A lone tryptophan sat beside a patch of leucines and a valine on the target, a Nif11-like leader peptide family natural product from Cyanophyceae. A minibinder of 63 residues, folded into two helices, was modelled against this surface.

Target sequence: MSVEAVNQFLQKVAEDQSLQTELASVLGTPNDRDLTTELAKQNGYDFTSEELWAEVQKRQAELTQKQEAGELEMSDEELEAVAGGVSPI

Starting binder sequence: SSRELRKAIFMTIIQIEFAISEIRRKRKEAGGSPEAKKEIAKLIKQLKILIKLFKRLERRQAQ

Structure prediction before any mutation:
């Protein structure tokens, strides 16, 4: 339930530039733990600060593992298919 | 500061995962339409920048 709310909030943040800007304004402040959960509640997502930061740490570890394994490198075929000299501006 | 680094890592993770999800979704759309190919190319460029930033931020965090 609550982990699902965290995931839904993070998806909304990624899609919504206004919400992303609001989140950026509260992160990095001394009270960012409380301000972040309050922002999420105002947008309909109910979770604790502990639940949020546990999920963030999990995602960081997963990305670190993928980066160390080379899995975040796009394949040459994928890059050539998309950016093979025909690049959108 | 430590809080600013945590913020930067958090926001970078969100943007990386969103870009990957969008690339996967657009590859499943309409069989490689010109519009989808253009959008995927933009997302790949963004993703490369974000991965470089993530690597840099993690090195700073480990210090």
């Amino acid at each position: 339930m609550s982990v699902e709310a965290v995931n839904q909030f993070l998806q909304k943040v990624a899609e919504d530039q206004s919400l992303q800007t609001e989140l950026a304004s509260v992160l990095g402040t001394p009270n960012d733990r409380d301000l972040t959960t309050e922002l999420a509640k105002q947008n309909g997502y109910d979770f604790t600060s502990e639940e949020l930061w546990a999920e963030v740490q999990k995602r960081q570890a997963e990305l670190t593992q993928k980066q160390e394994a080379g899995e975040l490198e796009m394949s040459d075929e994928e890059l050539e298919a998309v950016a093979g000299g025909v690049s959108p501006i | 500061s430590s809080r600013e680094l945590r913020k930067a890592i958090f926001m970078t993770i969100i943007q990386i995962e969103f870009a990957i999800s969008e690339i996967r979704r657009k590859r499943k759309e309409a069989g490689g339409s010109p519009e989808a190919k253009k959008e995927i190319a933009k997302l790949i460029k963004q993703l490369k920048i974000l991965i470089k930033l993530f690597k840099r931020l993690e090195r700073r965090q480990a210090q």

The structures and binding outcomes described here were all predictions, with no laboratory measurement behind them.

In the starting model, that tryptophan, target Trp53, met Arg6 and Phe10 of the binder's first helix. The second helix ran along the target from Gln60 to Val82. Every mutation was made in the binder, and each mutant was built on and compared with the working design, the best one up to that point.

## Mutant 1: Arg6 and Phe10

Together, p.Arg6Pro and p.Phe10Glu were expected to hurt binding badly. Arg6 had formed a salt bridge with target Asp32, while Phe10 had nestled among target Leu10, Leu23, Leu27, Leu52, Trp53 and Val56. The mutant could not be placed reliably on the target and was dropped. Proline probably disturbed the helix, and glutamate would be costly to bury among nonpolar groups.

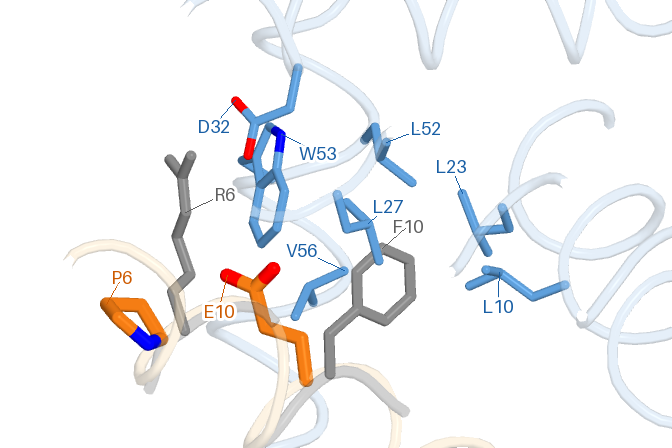
Mutations p.Phe10Glu and p.Arg6Pro, overlaid on the earlier pose near target Leu27, Asp32 and Trp53, with old side chains gray, new ones orange and target residues blue. Dashes in these pictures mark polar contacts in a single prediction; the description keeps to bonds found in a majority of the models.

## Mutant 2: Arg3, Glu17 and Ile44

The combination of p.Arg3Glu, p.Glu17Arg and p.Ile44Lys was expected to hurt severely, so the starting design stayed. Arg3 had lain along the target's Gly28–Pro30 loop, Glu17 had paired with target Arg59, and Ile44 had touched target Met74. No dependable binding arrangement emerged. Repulsion between the new Arg17 and target Arg59 was one plausible cause.

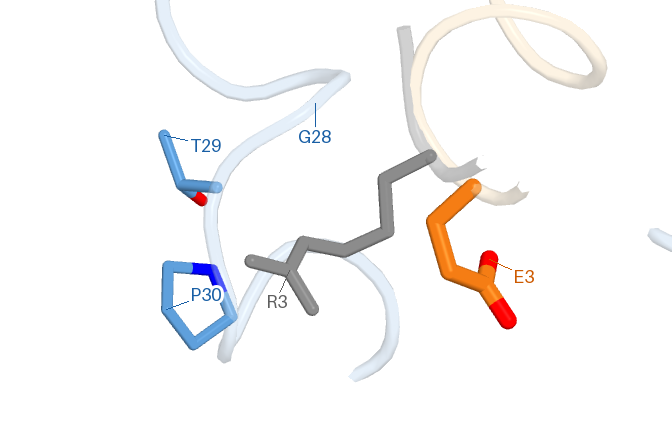
Mutation p.Arg3Glu, overlaid on the earlier pose beside target Gly28, Thr29 and Pro30.

## Mutant 3: Arg27 and Ile44

Pairing p.Arg27Lys with p.Ile44Ala was expected to help, and this became the working design. Lys27 gave up arginine's salt bridge to target Glu78, while Ala44 still reached target Met74. Elsewhere, binder Lys7 gained target Gly28, and binder Ile14 traded target Leu10 for Val13. These contacts did not readily explain the improvement.

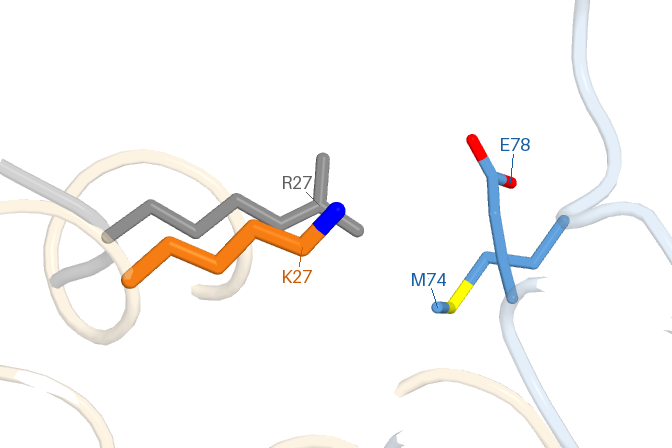
Mutation p.Arg27Lys with target Met74 and Glu78.

## Mutant 4: Phe10 and Ile40

The mutations p.Phe10Trp and p.Ile40Phe were expected to hurt greatly and were discarded. Trp10 occupied the same hydrophobic pocket as phenylalanine but exchanged target Leu23 for Thr36. Phe40, like isoleucine, rested against target Val82. The larger rings may have fitted less comfortably, although neither was tested alone.

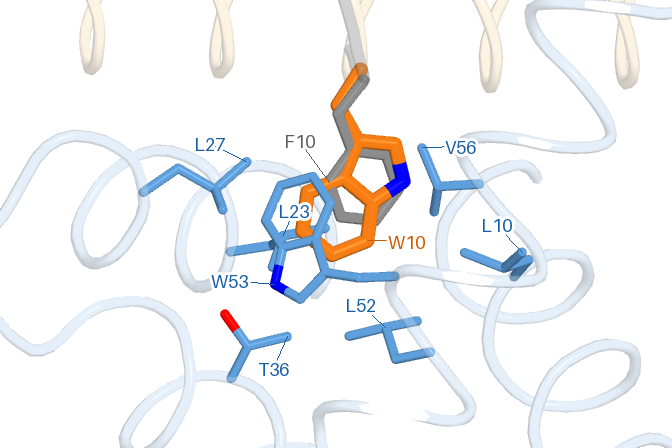
Mutation p.Phe10Trp among target Leu10, Leu23, Leu27, Thr36 and Trp53.

## Mutant 5: Ile9, Ile13 and Ile51

Introducing p.Ile9His, p.Ile13Val and p.Ile51Arg was expected to hurt a great deal. His9 stayed against target Gln60, but the shorter Val13 lost target Leu63. Arg51 retained target Leu72 and added a hydrogen bond to the Met74 backbone, while binder Phe10 lost target Leu52. Poorer hydrophobic packing may have outweighed the new bond, and none of the mutations was kept.

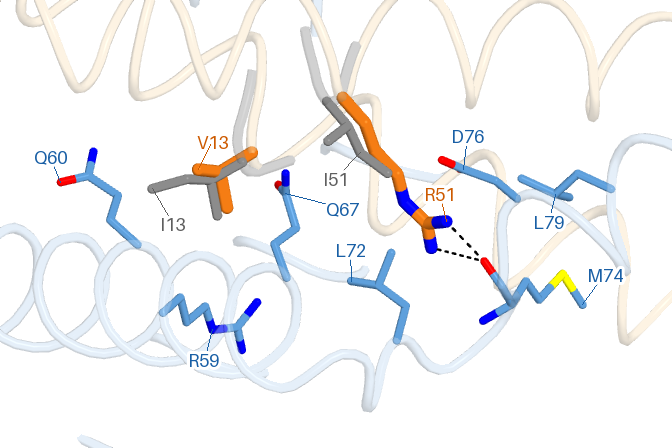
Mutations p.Ile51Arg and p.Ile13Val near target Gln60, Leu72 and Met74.

## Mutant 6: Phe18 and Gln61

Next came p.Phe18Met with p.Gln61Tyr, a pair expected to hurt badly and therefore rejected. Phe18 had covered target Ala14 and Glu15, whereas methionine reached only Ala14. Tyr61 merely grazed target Gln60, to which glutamine had hydrogen-bonded. New salt bridges to target Glu73 and Asp76 apparently did not compensate.

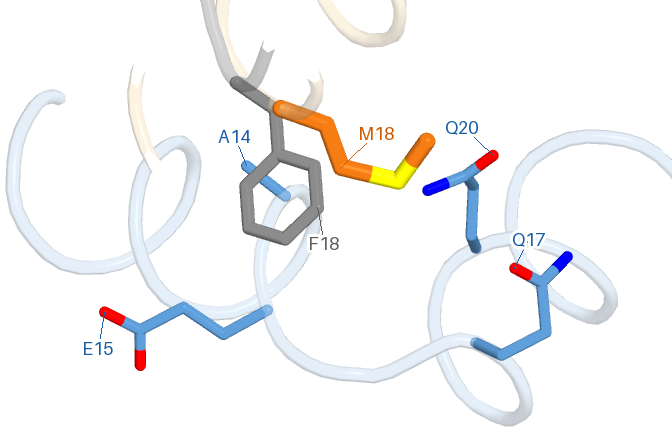
Mutation p.Phe18Met beside target Ala14 and Glu15.

## Mutant 7: Ile9 and Ile13

The pair p.Ile9Leu and p.Ile13Val was expected to hurt, leaving the working design unchanged. Both positions still met target Gln60, and Val13 also touched target Arg59 and Leu63, so local contacts offered little explanation. Binder Arg3 lost target Thr29 and binder Met11 lost target Leu23, suggesting that even conservative swaps could alter how the helix settled.

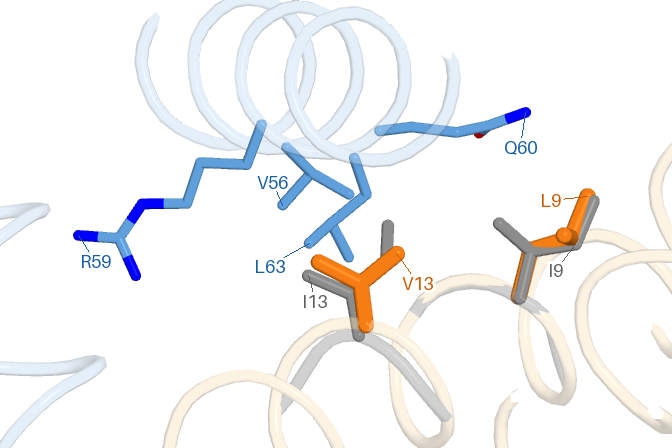
Mutations p.Ile13Val and p.Ile9Leu with target Val56, Arg59, Gln60 and Leu63.

## Mutant 8: Leu47 and Glu58

Combining p.Leu47Ile and p.Glu58Pro was expected to hurt severely, and both were dropped. Position 47 went from brushing target Leu72 to resting on Met74. Glu58 had hydrogen-bonded to target Gln60 and Thr64, but proline offered only a backbone bond to Gln60. The binder shifted, and its Ile16 lost target Leu63. Proline, which lacks the amide hydrogen used in helical bonding, may have distorted the second helix.

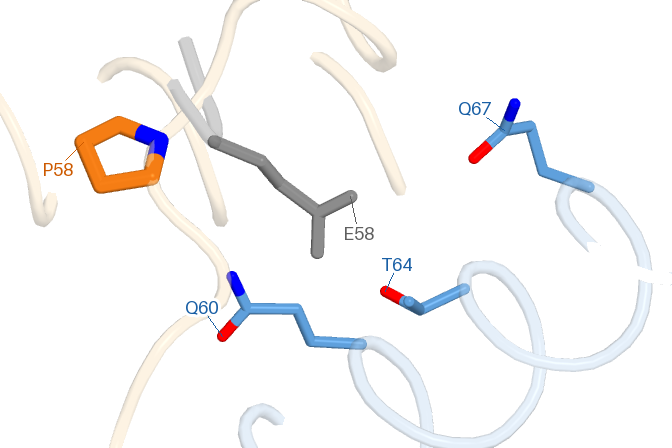
Mutation p.Glu58Pro near target Gln60, Thr64 and Gln67.

## Mutant 9: Lys37 and Glu58

The mutations p.Lys37Asn and p.Glu58Val were expected neither to help nor to hurt appreciably, and were not adopted. Position 37 remained at the fringe near target Val82. Val58 lost glutamate's hydrogen bonds but leaned on target Gln60, while binder Phe54 gained target Thr64. Those bonds thus seemed replaceable, so their loss alone was unlikely to explain the proline mutant.

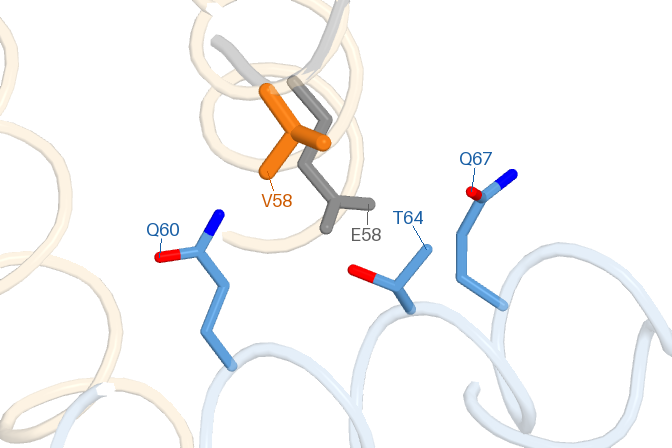
Mutation p.Glu58Val beside target Gln60, Thr64 and Gln67.

## Mutant 10: Arg6 and Lys55

Making p.Arg6Asp alongside p.Lys55Tyr was expected to hurt greatly. Asp6 found no lasting partner where arginine had engaged target Asp32 and Trp53, and the binder moved. Tyr55 preserved lysine's contact with target Gln67. A short, acidic side chain probably suited the Asp32 neighbourhood poorly, despite nearby target Arg33. The mutant was set aside.

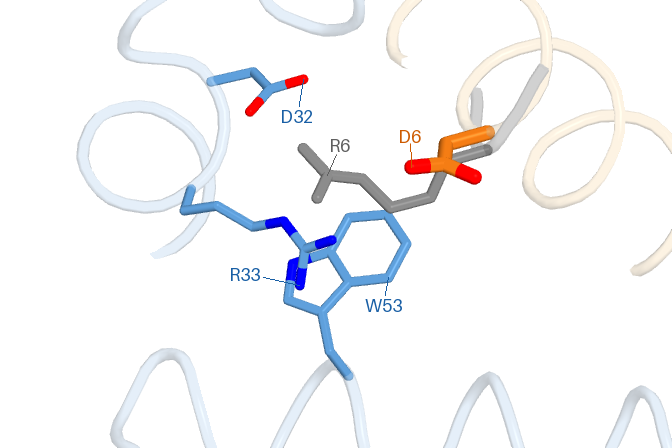
Mutation p.Arg6Asp with target Asp32, Arg33 and Trp53.

## Mutant 11: Lys48 and Phe54

Jointly, p.Lys48Met and p.Phe54Leu were expected to hurt badly, so neither was retained. Met48 reached target Met74, where lysine had lacked a regular partner. Leu54 kept target Leu63 but lost Gln60, both of which phenylalanine had touched. A broad, flat ring may have covered this target helix better than a branched side chain.

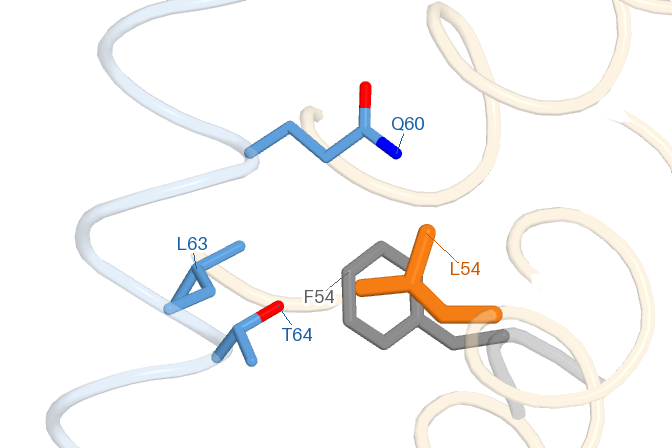
Mutation p.Phe54Leu near target Gln60, Leu63 and Thr64.

## Mutant 12: Arg3 and Lys7

The exchanges p.Arg3Lys and p.Lys7Arg were expected to hurt and went no further. Lys3 gained a salt bridge to target Asp32 but released Thr29 and Pro30. Arg7 held only target Leu27, losing Gly28 and the hydrogen bond to the Ala24 backbone. Because charge was preserved, side-chain shape and hydrogen-bond geometry probably mattered around this loop.

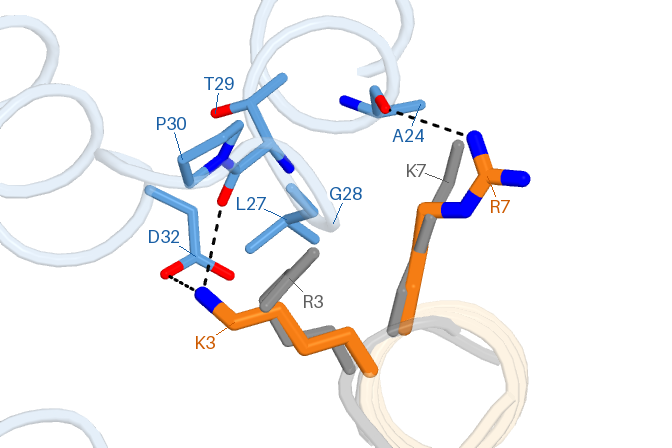
Mutations p.Arg3Lys and p.Lys7Arg with target Ala24, Leu27 through Pro30, and Asp32.

## Mutant 13: Ala41 and Lys48

Introducing p.Ala41Val and p.Lys48Arg was expected to help, and both entered the working design. Unlike lysine, Arg48 formed salt bridges with target Glu73 and Asp76 and hydrogen-bonded to the Met74 backbone. Its guanidinium group, able to donate hydrogen bonds in several directions, seemed well suited to this acidic stretch. Val41 skimmed target Leu79, Val82 and Ala83, where alanine had skimmed only Val82, and may also have contributed.

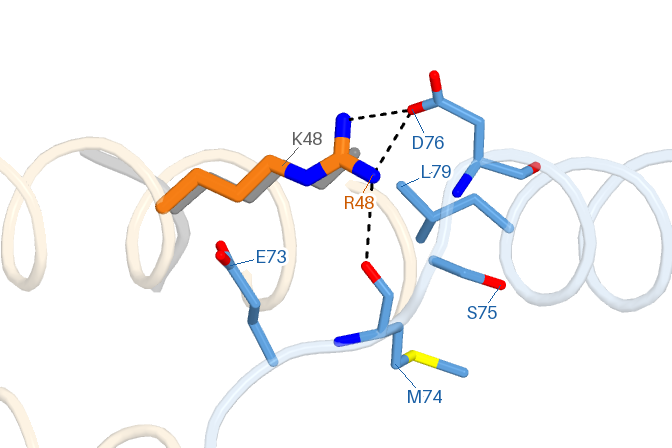
Mutation p.Lys48Arg beside target Glu73, Met74 and Asp76.

## Mutant 14: Lys37 and Ile40

Together, p.Lys37Glu and p.Ile40Ala were expected to hurt, and the working design stood. Both original side chains had rested on target Val82, with Ile40 also reaching Met74. Their replacements made only glancing contact, and binder Arg48 lost its bond to the target backbone. Looser packing in this region was a likely cause.

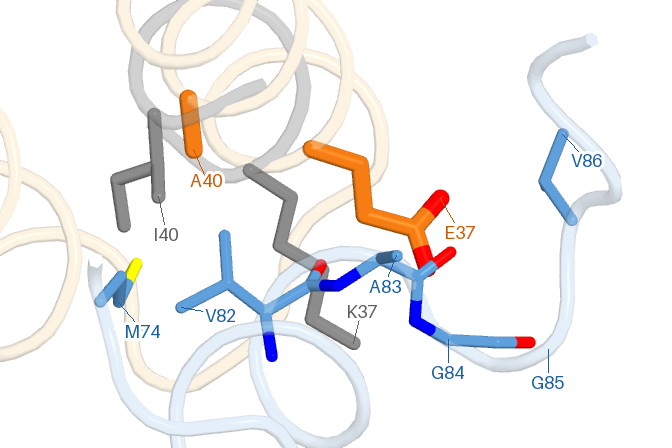
Mutations p.Lys37Glu and p.Ile40Ala near target Met74 and Val82 through Val86.

## Mutant 15: Ala44, Phe54 and Glu58

The set p.Ala44Gly, p.Phe54Asp and p.Glu58Leu was expected to hurt severely and was rejected. Gly44 scarcely reached target Met74 and Leu79, alanine's former partners. Asp54 lost target Leu63 and hardly met Gln60, while Leu58 replaced hydrogen bonds with simple contact on target Gln60. Lost nonpolar surface and glycine's flexibility could both have weakened the second helix's fit.

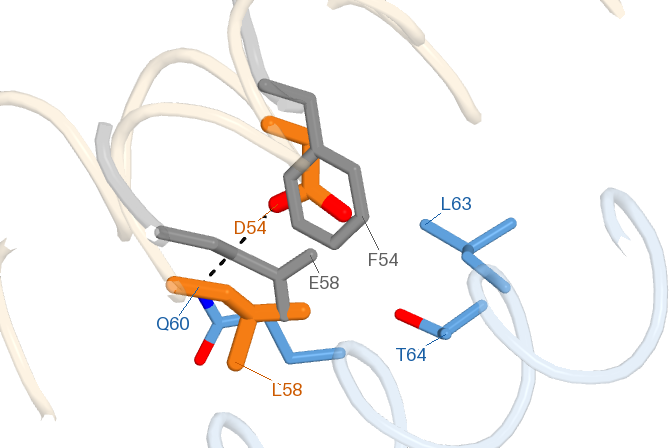
Mutations p.Phe54Asp and p.Glu58Leu with target Gln60, Leu63 and Thr64.

## Mutant 16: Lys7, Phe10 and Phe18

Combining p.Lys7Gln, p.Phe10Tyr and p.Phe18Tyr was expected to hurt a great deal, so none was carried forward. Gln7 kept target Leu27 but lost Ala24, including its backbone hydrogen bond. Both tyrosines retained the phenylalanines' neighbours. The same neighbours need not mean the same energy, however, and burying the Tyr10 hydroxyl in a nonpolar pocket may have been costly.

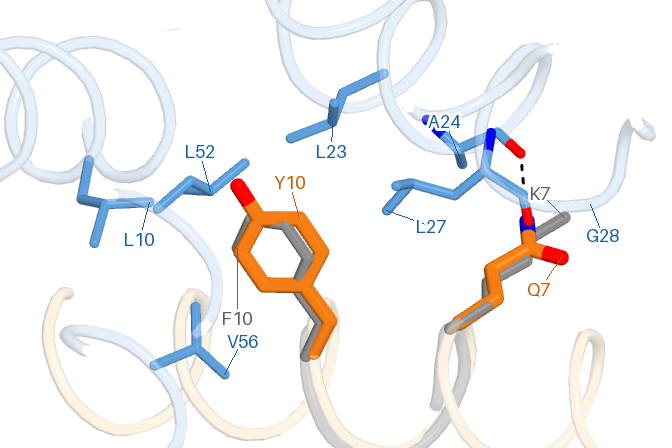
Mutations p.Phe10Tyr and p.Lys7Gln among target Leu10, Leu23, Ala24, Leu27 and Leu52.

## Mutant 17: Glu4, Arg24 and Lys45

The set p.Glu4Met, p.Arg24Glu and p.Lys45Tyr was expected to help and joined the working design. Met4 settled against target Gly28, which glutamate had only brushed. Tyr45 reached target Leu79, whereas lysine had had no consistent partner. Position 24 made no lasting contact before or after. Added packing at the interface's edges was a plausible benefit, though an effect of charge could not be excluded.

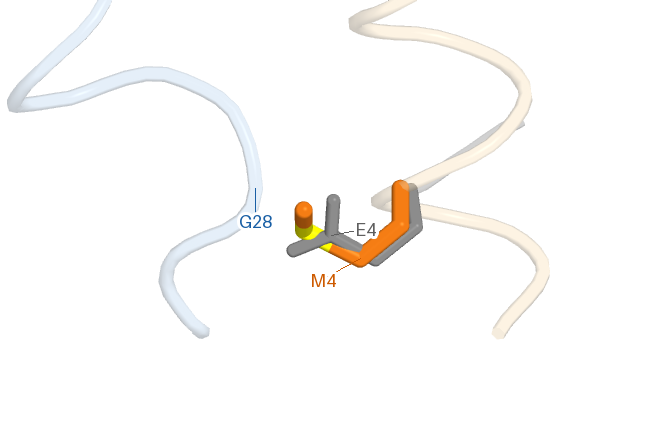
Mutation p.Glu4Met beside target Gly28.

## Mutant 18: Arg3 and Phe54

Pairing p.Arg3Glu with p.Phe54Tyr was expected to hurt, and neither was kept. Glu3 still touched target Gly28 and Thr29 but lost Pro30 and the bond to the Thr29 backbone. Tyr54 preserved the ring's contacts and added hydrogen bonds to target Thr64 and the Gln60 backbone, while binder Glu58 lost its bond to that glutamine. The losses may have outweighed the gains, leaving tyrosine's own effect unknown.

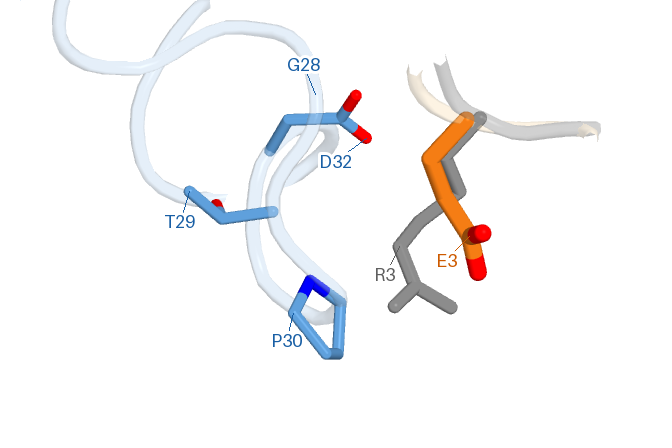
Mutation p.Arg3Glu near target Gly28, Thr29, Pro30 and Asp32.

## What the predictions favored

The best design overall was mutant 17, predicted to bind far better than the start, with a confidently modelled interface. It carried p.Glu4Met, p.Arg24Glu, p.Arg27Lys, p.Ala41Val, p.Ile44Ala, p.Lys45Tyr and p.Lys48Arg.

Final binder sequence: SSRMLRKAIFMTIIQIEFAISEIERKKKEAGGSPEAKKEIVKLAYQLRILIKLFKRLERRQAQ

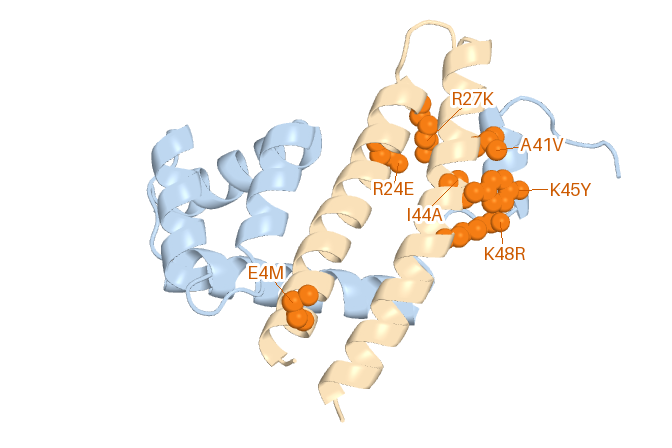
The whole final complex, with the target pale blue, the binder pale orange and side chains that differ from the start as orange spheres.

Because mutations always came in groups, preferences at single positions remained inferences. On the first helix, the predictions favored phenylalanine at binder position 10, in the pocket beside target Trp53, with nonpolar support from binder Ile9, Ile13 and Phe18. Around this core they favored binder Arg3 and Lys7 bonding to the target backbone, Arg6 facing target Asp32, and Glu17 facing target Arg59.

On the second helix, they favored binder Arg48 between target Glu73 and Asp76, and binder Phe54 across target Gln60 and Leu63. Binder Ile40, Val41, the small Ala44 and Tyr45 supplied largely nonpolar cover for target Met74, Leu79 and Val82, while position 58 appeared to accept glutamate or valine. The predictions argued against helical prolines, reversed charges at salt bridges, trimming of binder Ile40 or Phe54, and a larger or more polar replacement for binder Phe10.